# Fitting a minibinder to a GNAT family N-acetyltransferase

The surface covered by this binder was an acidic patch with hydrophobic side chains scattered through it. It comprised a helix near the target's N terminus, a following stretch of loop and short helix, and a segment near the C terminus. The target was a GNAT family N-acetyltransferase from Tumebacillus, and the binder was a 66-residue protein with three helices.

Target sequence: MAIRTEQITTEEQYGLALEIRMIVFVQEQNVPSEIEVDEYENEAIHVLAYDEAGRPVATGRIRPYTDGAGKMERIAVRKEGRGKGYGAAIMHKLEEIGREQGFVKFILEAQTHAETFYEKLGYANISDEPFLDAGIWHVRMVKQA

Starting binder sequence: SEEEDAEVAAKYLAKAAKLLDEYVEAREGGKSKKEVLKAFRKLKKHLKEARKNKKVARFLRRYKRQ

Co-folded model of the target and the binder:
């Protein structure tokens, strides 16, 4: 069955996404900065992915960045949904939205353990070397739209 | 101090966890949509306050700059 994804348009949907972010980033990874409702939250377009039972299992957002890019942020998949394509589904949906918005490329800062996941989706590491963010090593990755 | 900032940040995160639990309990416990949204808005408001709390912001910036 195709994975259901949707753009968030209601406060109820946004609440589901924020719950996933808190579980994944705070409780599991101890990266509390990723749950912040920052100044880009209203500007960003948010998405959800659901499992076969209709439970929300993954989320992410895209916002305008520099040089015509869309920046992918807050990508989170619940533990029970990992390895089942939900992360890829979120990324495909965000890329679709980003093309509709006219972004010419997509940029993200991946935790190094997730680099291979993004490479399989067509992203290329453009960092000379990894950098620390919130105590976790990251690389910047780019894909042309 | 770093210890004071860490203590404030821990309190901030503990309250965020409590508010999340309350929101999830309301949503799964059959409360009205209005009551569920009210619980969620409390959580969202608390999470937005991170930008305004200097000790929390300082701790998170110090943590990020490693």
């Amino acid at each position: 069955m195709a994975i259901r994804t949707e753009q968030i348009t209601t406060e109820e949907q946004y609440g589901l996404a924020l719950e996933i972010r808190m579980i994944v980033f705070v409780q599991e990874q101890n990266v509390p900065s990723e749950i912040e409702v920052d100044e880009y939250e209203n500007e960003a377009i948010h998405v959800l992915a659901y499992d076969e039972a209709g439970r929300p299992v993954a989320t992410g957002r895209i916002r305008p960045y520099t040089d015509g890019a869309g920046k992918m942020e807050r990508i989170a998949v619940r533990k029970e949904g990992r390895g089942k394509g939900y992360g890829a589904a979120i990324m495909h949906k965000l890329e679709e939205i980003g093309r509709e918005q006219g972004f010419v490329k997509f940029i993200l800062e991946a935790q190094t353990h997730a680099e291979t996941f993004y490479e399989k989706l067509g992203y290329a590491n453009i960092s000379d070397e990894p950098f620390l963010d919130a105590g976790i090593w990251h690389v910047r990755m780019v894909k042309q739209a | 101090s770093e210890e004071e900032d860490a203590e404030v940040a821990a309190k901030y995160l503990a309250k965020a966890a409590k508010l999340l639990d309350e929101y999830v309990e309301a949503r799964e416990g059959g409360k009205s949509k209005k009551e569920v949204l009210k619980a969620f808005r409390k959580l969202k408001k608390h999470l937005k306050e991170a930008r305004k709390n200097k000790k929390v912001a300082r701790f998170l910036r110090r943590y990020k700059r490693q």

All structures and binding outcomes described here came from computational prediction, and none was measured in an experiment.

In the starting model, binder helices 1 and 2 lay against the target helix that included E11, G15, E19 and M22. Binder helix 2 continued past target V37 and D38, while helix 3 met target P32 and A134. Each new design was made from the running best and compared with it.

## 1. R27M and L37H

Together, R27M and L37H were predicted to impair binding severely. In helix 1, binder R27 had rested on target L16 and formed a salt bridge with target E19. In helix 2, binder L37 had touched target E11. Methionine could not supply that salt bridge, and histidine made a hydrophobic position more polar. However, the mutant could not be placed reliably on the target, and neither mutation could be blamed alone. The starting design remained the running best.

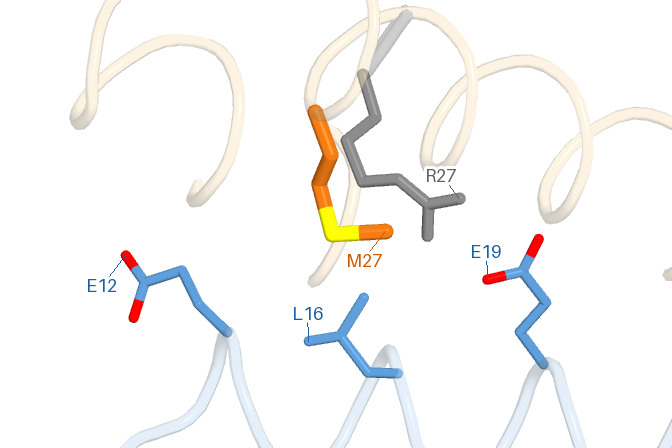
Binder R27M with target E12, L16 and E19, showing the old side chain in gray, the new one in orange and target residues in blue. Dashes in these pictures mark polar contacts in a single prediction; the discussion ignores those that don't recur across predictions.

## 2. Q66P

Q66P left predicted binding about the same. Neither glutamine nor proline made a consistent target contact from the binder's terminal loop, which probably explained the indifference. The mutation was not kept.

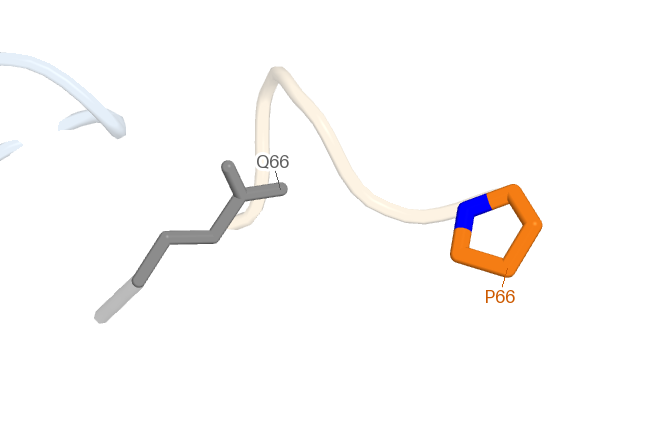
Binder Q66P, with the old binder overlaid on the new pose and no target residue near enough to draw.

## 3. L13R

L13R was predicted to improve binding greatly. Leucine in binder helix 1 had touched target P32. Arginine preserved that contact, lay against target E34 and formed a salt bridge with it. Its hydrocarbon stem and polar tip appeared to suit a site where a proline ring sat near a carboxylate.

The whole binder also shifted, so the benefit may not have been purely local. Binder Y23 gained contact with target E19 and a hydrogen bond to the backbone of target G15. Meanwhile, binder L43, L47 and K48 lost contacts with target M22, I35 and V37, respectively, and binder R27 approached the similarly charged target R78. This design became the running best.

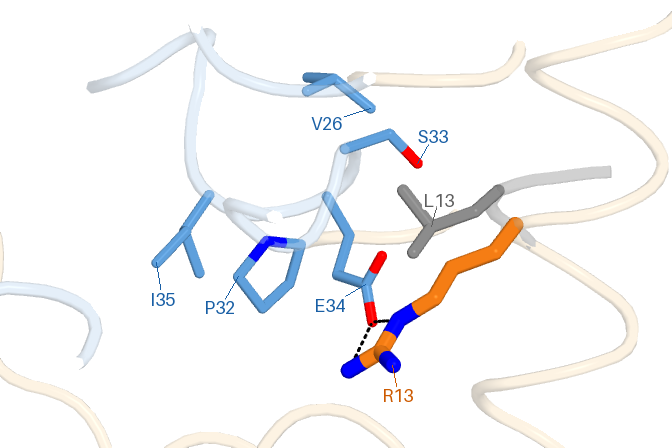
Binder L13R with target V26, P32, S33, E34 and I35.

## 4. L20R

The helix 1 mutation L20R was predicted to impair binding. Leucine had covered target E19 and M22, whereas arginine retained only M22 and made no salt bridge with E19. Binder R13 and Y23 also lost some packing, amid other gains and losses. Despite the nearby acid, this site seemed to prefer a nonpolar surface, and leucine stayed.

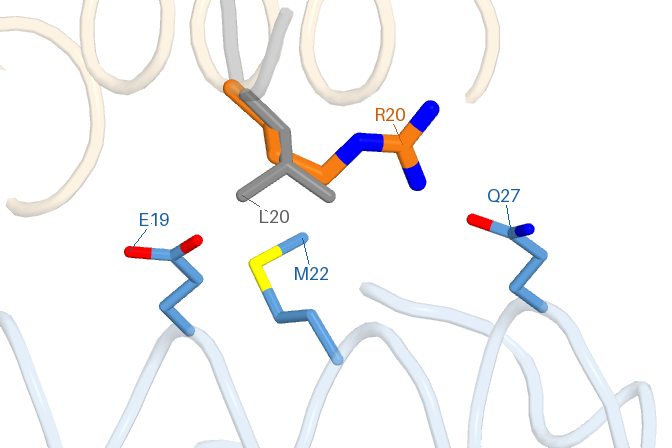
Binder L20R beside target E19, M22 and Q27.

## 5. L37V and R65Y

Combining L37V with R65Y made little difference to predicted binding. Binder L37 had contacted target E11 and E12, while the shorter valine only grazed E11. In helix 3, tyrosine gave up binder R65's salt bridge with target D38 and backbone hydrogen bond to target D133, but also removed a positive charge near target R74. These interactions may have been minor, or their effects may have cancelled. Neither mutation was retained.

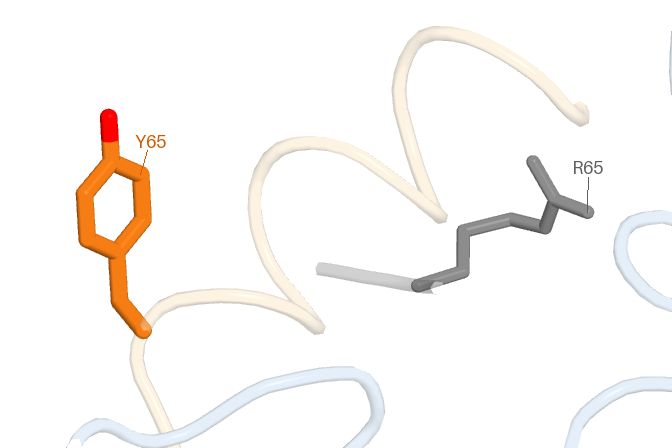
Binder R65Y, with the old binder superimposed on the new pose and no target residue within drawing range.

## 6. L20F and F59W

L20F and F59W were jointly predicted to improve binding. Binder F20 maintained leucine's contacts with target E19 and M22 and extended to I23. In helix 3, binder W59 reached target P32, where phenylalanine had made no lasting contact. Binder L47 lost target M22, and binder L60 lost target P32.

The larger aromatic side chains plausibly covered these hydrophobic patches more fully, although their separate contributions were unknown. Both mutations joined L13R in the running best.

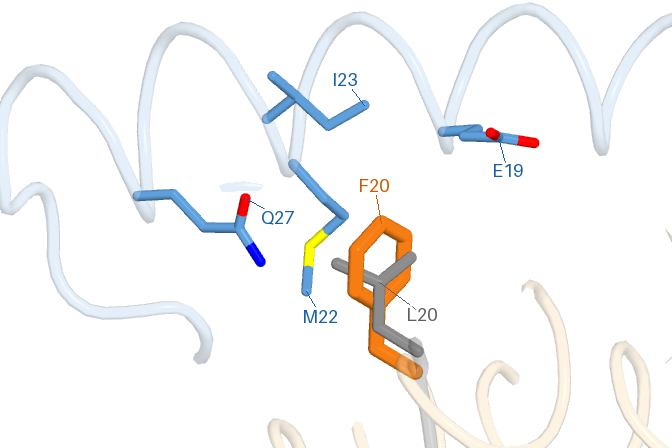
Binder L20F with target E19, M22, I23 and Q27.

## 7. R41M and A50P

Predicted binding was impaired by R41M with A50P, both in helix 2. Methionine lost binder R41's salt bridge with target E11 and scarcely reached that residue. Proline made fuller contact with target E34 than alanine had, but it lacks the backbone amide hydrogen that helps hold a helix together. Either the lost charge pair or helix strain could have been responsible, and binder L37 and F40 also lost contact with target E11. The pair was discarded.

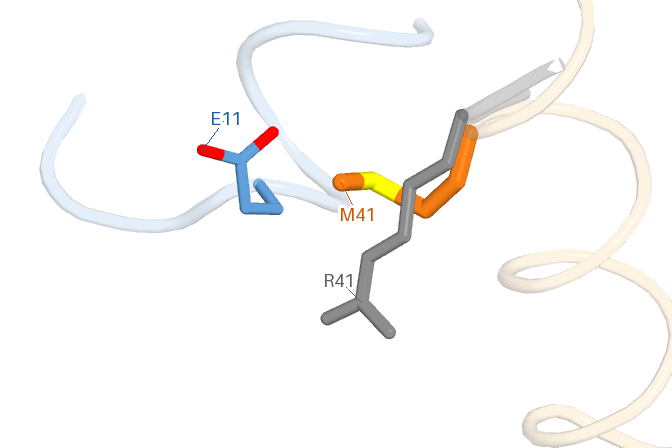
Binder R41M next to target E11.

## 8. A16D and L47F

With A16D and L47F, predicted binding was essentially unchanged. In helix 1, binder A16 had only brushed target S33. Aspartate formed a hydrogen bond with it, but brought negative charge close to target E34. In helix 2, binder F47 kept target V37 and exchanged target S33 for M22. Gains and costs may have balanced, and the running best stood.

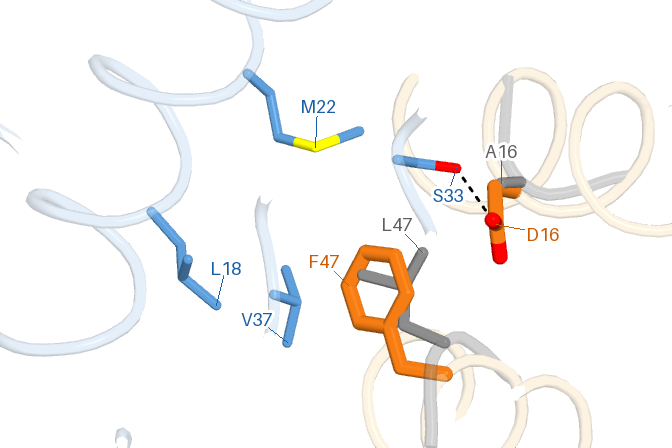
Binder L47F and A16D with target L18, M22, S33 and V37.

## 9. A16K

A16K alone was predicted to impair binding sharply. Lysine reached target M22 and S33, making more contact than alanine had. Yet binder R13 lost its packing against target P32 and E34, and binder F20 lost target I23. The long side chain probably crowded its neighbors away from useful positions, which the shorter aspartate had not done. Alanine was kept.

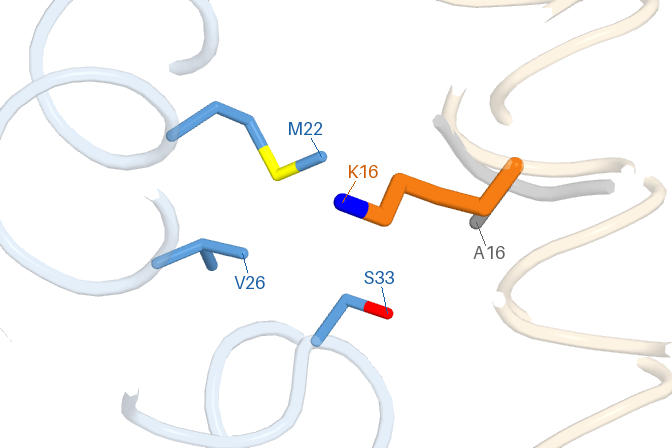
Binder A16K among target M22, V26 and S33.

## 10. K33A and L47M

The helix 2 pair K33A and L47M had no clear effect on predicted binding. Alanine removed binder K33's salt bridge with target E12. Methionine preserved leucine's contacts with target S33 and V37 and added M22, while binder Y23 slipped off target E19. The salt bridge was apparently either dispensable or compensated for. Neither mutation was carried forward.

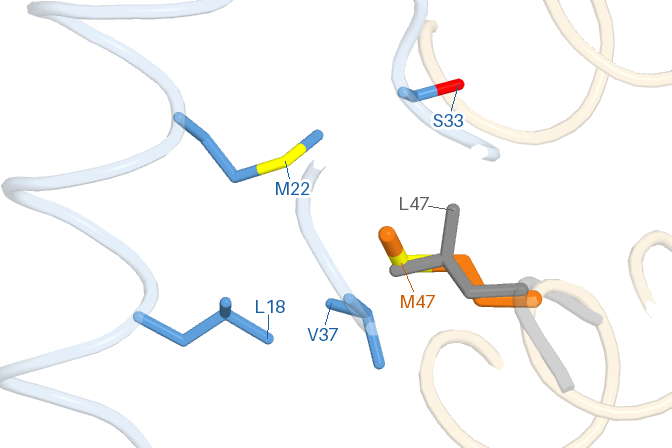
Binder L47M with target L18, M22, S33 and V37.

## 11. K64R

K64R, in helix 3, was predicted to leave binding much as it was. Lysine had only skimmed target I35, D133 and A134. Arginine rested against I35 and formed a salt bridge with D133, and its backbone made a hydrogen bond to that of A134. These richer contacts did not explain the lack of benefit. Lysine remained.

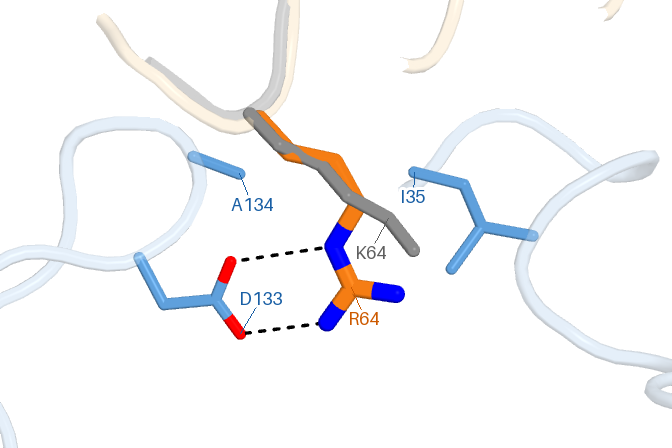
Binder K64R beside target I35, D133 and A134.

## 12. K33L

Predicted binding held steady with K33L. Leucine replaced the salt bridge to target E12 with simple packing against the same residue. As in design 10, this charge pair seemed to contribute little, perhaps because water competed for both partners. The running best did not change.

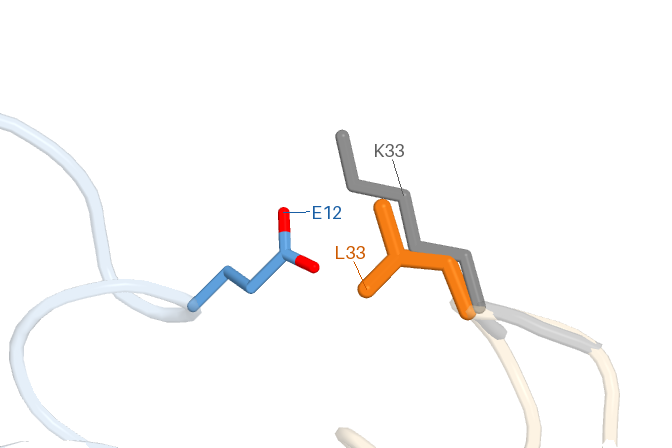
Binder K33L next to target E12.

## 13. R13Q and K33L

R13Q combined with K33L also gave about the same predicted binding as the running best. Binder L33 again lay against target E12. Binder Q13 lost target P32 but stayed against target E34, with a hydrogen bond in place of the salt bridge. Since K33L alone had been neutral, an uncharged polar contact appeared sufficient at binder position 13. The pair was not adopted.

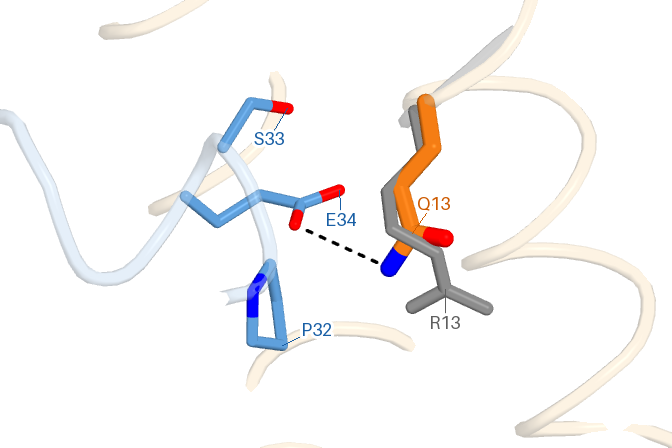
Binder R13Q with target P32, S33 and E34.

## 14. R27F and Y63R

R27F with Y63R was predicted to impair binding greatly. Binder F27 still touched target L16 but lost the salt bridge with E19, along with the possible repulsion from target R78. In helix 3, binder R63 kept target P32 but gave up tyrosine's contacts with target I35 and A134. Binder R51 also lost its hydrogen bond to the backbone of target V37.

Like design 1, this design hinted that binder R27 mattered, but in both a second mutation could have caused the damage. It was set aside.

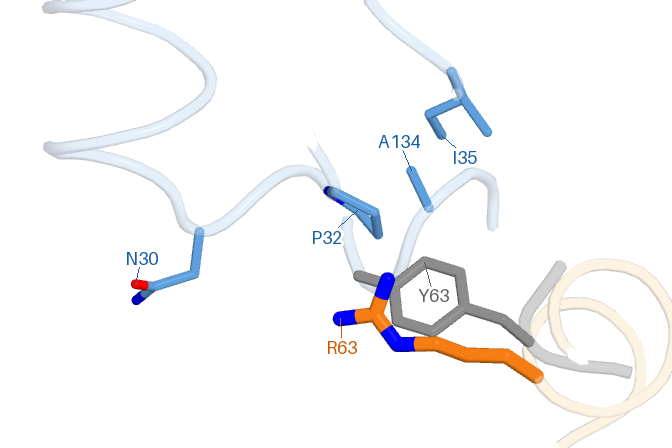
Binder Y63R among target N30, P32, I35 and A134.

## 15. R13K

R13K was predicted to impair binding. Although it preserved the positive charge, lysine hardly reached target E34 and lost both the salt bridge and the contact with target P32. Taken with the leucine and glutamine variants, this suggested that a well-placed hydrogen-bonding group mattered more here than charge alone. Arginine stayed in the running best.

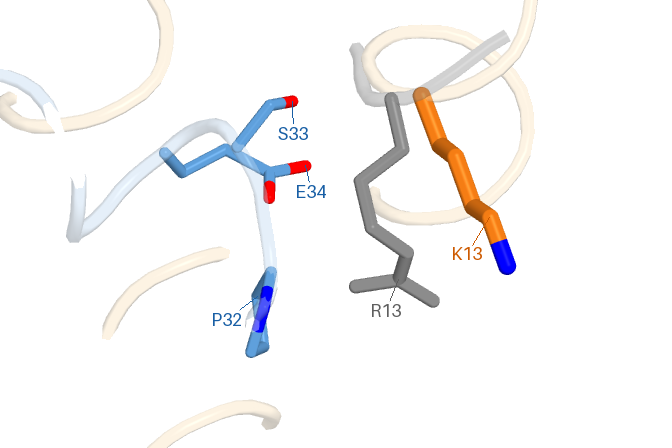
Binder R13K with target P32, S33 and E34.

## 16. K44L

No appreciable change in predicted binding followed K44L in helix 2. Leucine kept contact with target Y14, lost the salt bridge to target E11 and picked up target V37. The added hydrophobic contact may have offset the lost charge pair. The mutation was not kept.

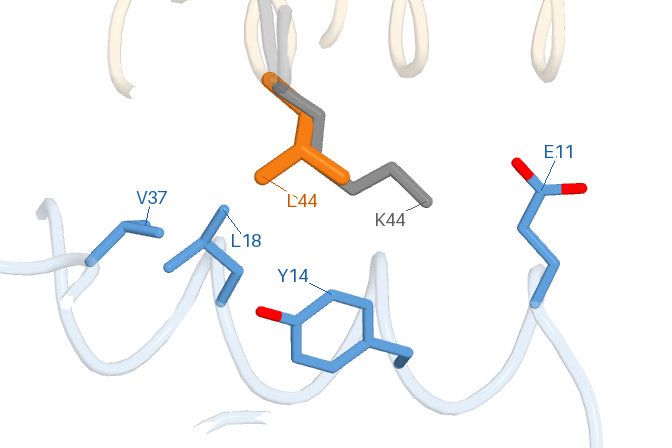
Binder K44L with target E11, Y14, L18 and V37.

## 17. R65E

The charge reversal R65E was predicted to be roughly neutral for binding. Binder R65 had contacted the target in an earlier running best, but no longer did so consistently, and neither did glutamate. That probably explained why an extra negative charge was tolerated against an acidic target. The running best was unchanged.

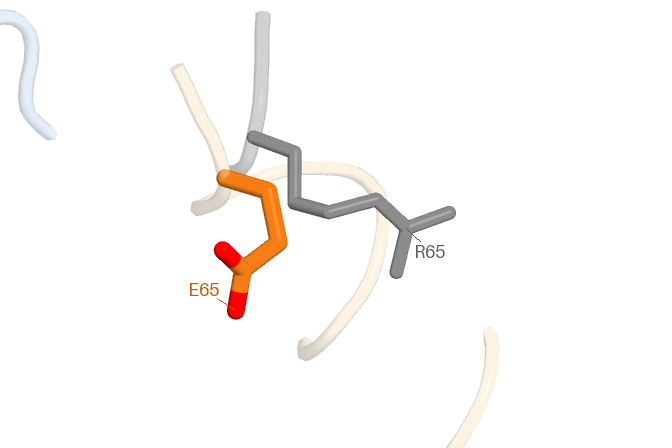
Binder R65E, with no target residue close enough to show.

## 18. Y23F and R51G

Y23F and R51G together were predicted to impair binding. Lacking the hydroxyl, binder F23 still touched target G15 but lost the hydrogen bond to its backbone and the contact with target E19. In helix 2, glycine lost binder R51's hydrogen bond to the backbone of target V37 and its contact with D38, and only grazed target E34. Binder R13's packing and binder K44's salt bridge also disappeared. Either lost hydrogen bond, or glycine's tendency to loosen helices, could have contributed. Both mutations were dropped.

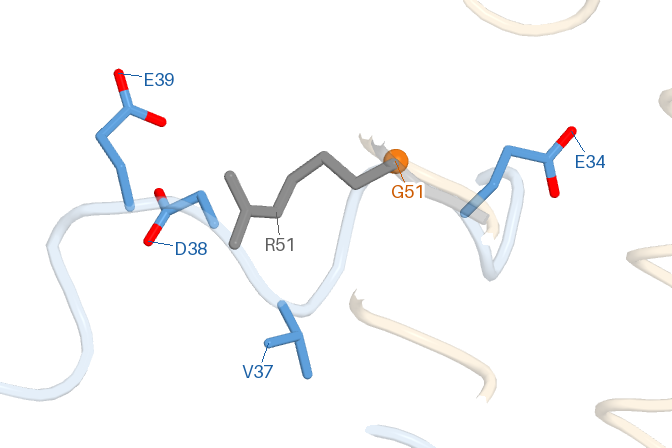
Binder R51G with target E34, V37, D38 and E39.

## What the predictions favored

The overall best was design 6, which carried L13R, L20F and F59W. Its interface was modelled with confidence, and it was predicted to bind far better than the starting design.

Final binder sequence: SEEEDAEVAAKYRAKAAKLFDEYVEAREGGKSKKEVLKAFRKLKKHLKEARKNKKVARWLRRYKRQ

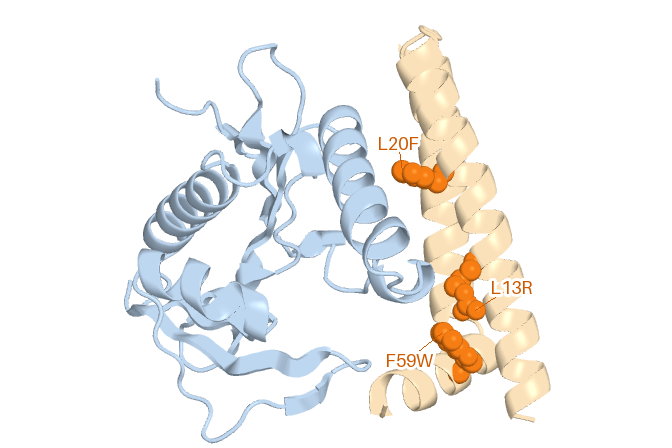
The whole final complex, with the target in pale blue, the binder in pale orange and side chains that differ from the start as orange spheres.

The clearest preference was at binder position 13, where the predictions favored a polar side chain able to engage target E34. Arginine and glutamine served, whereas leucine and lysine fared worse. At binder position 20, they favored a hydrophobic side chain over arginine. Phenylalanine there, against target M22 and I23, did best in combination with binder W59 against target P32.

Paired mutations gave less certain support for keeping the salt bridges from binder R27 and R41 to target E19 and E11, the hydrogen bonds from binder Y23 and R51 to the target backbone, and binder Y63 across target P32, I35 and A134. Binder positions 33, 44, 47, 64, 65 and 66 tolerated the substitutions tried.

The predictions disfavored lysine at binder position 16, as well as the designs that put proline or glycine into helix 2. Although the surface was acidic, added positive charge was no dependable gain. The favored binder placed polar groups within reach of specific partners and covered the hydrophobic patches with nonpolar side chains.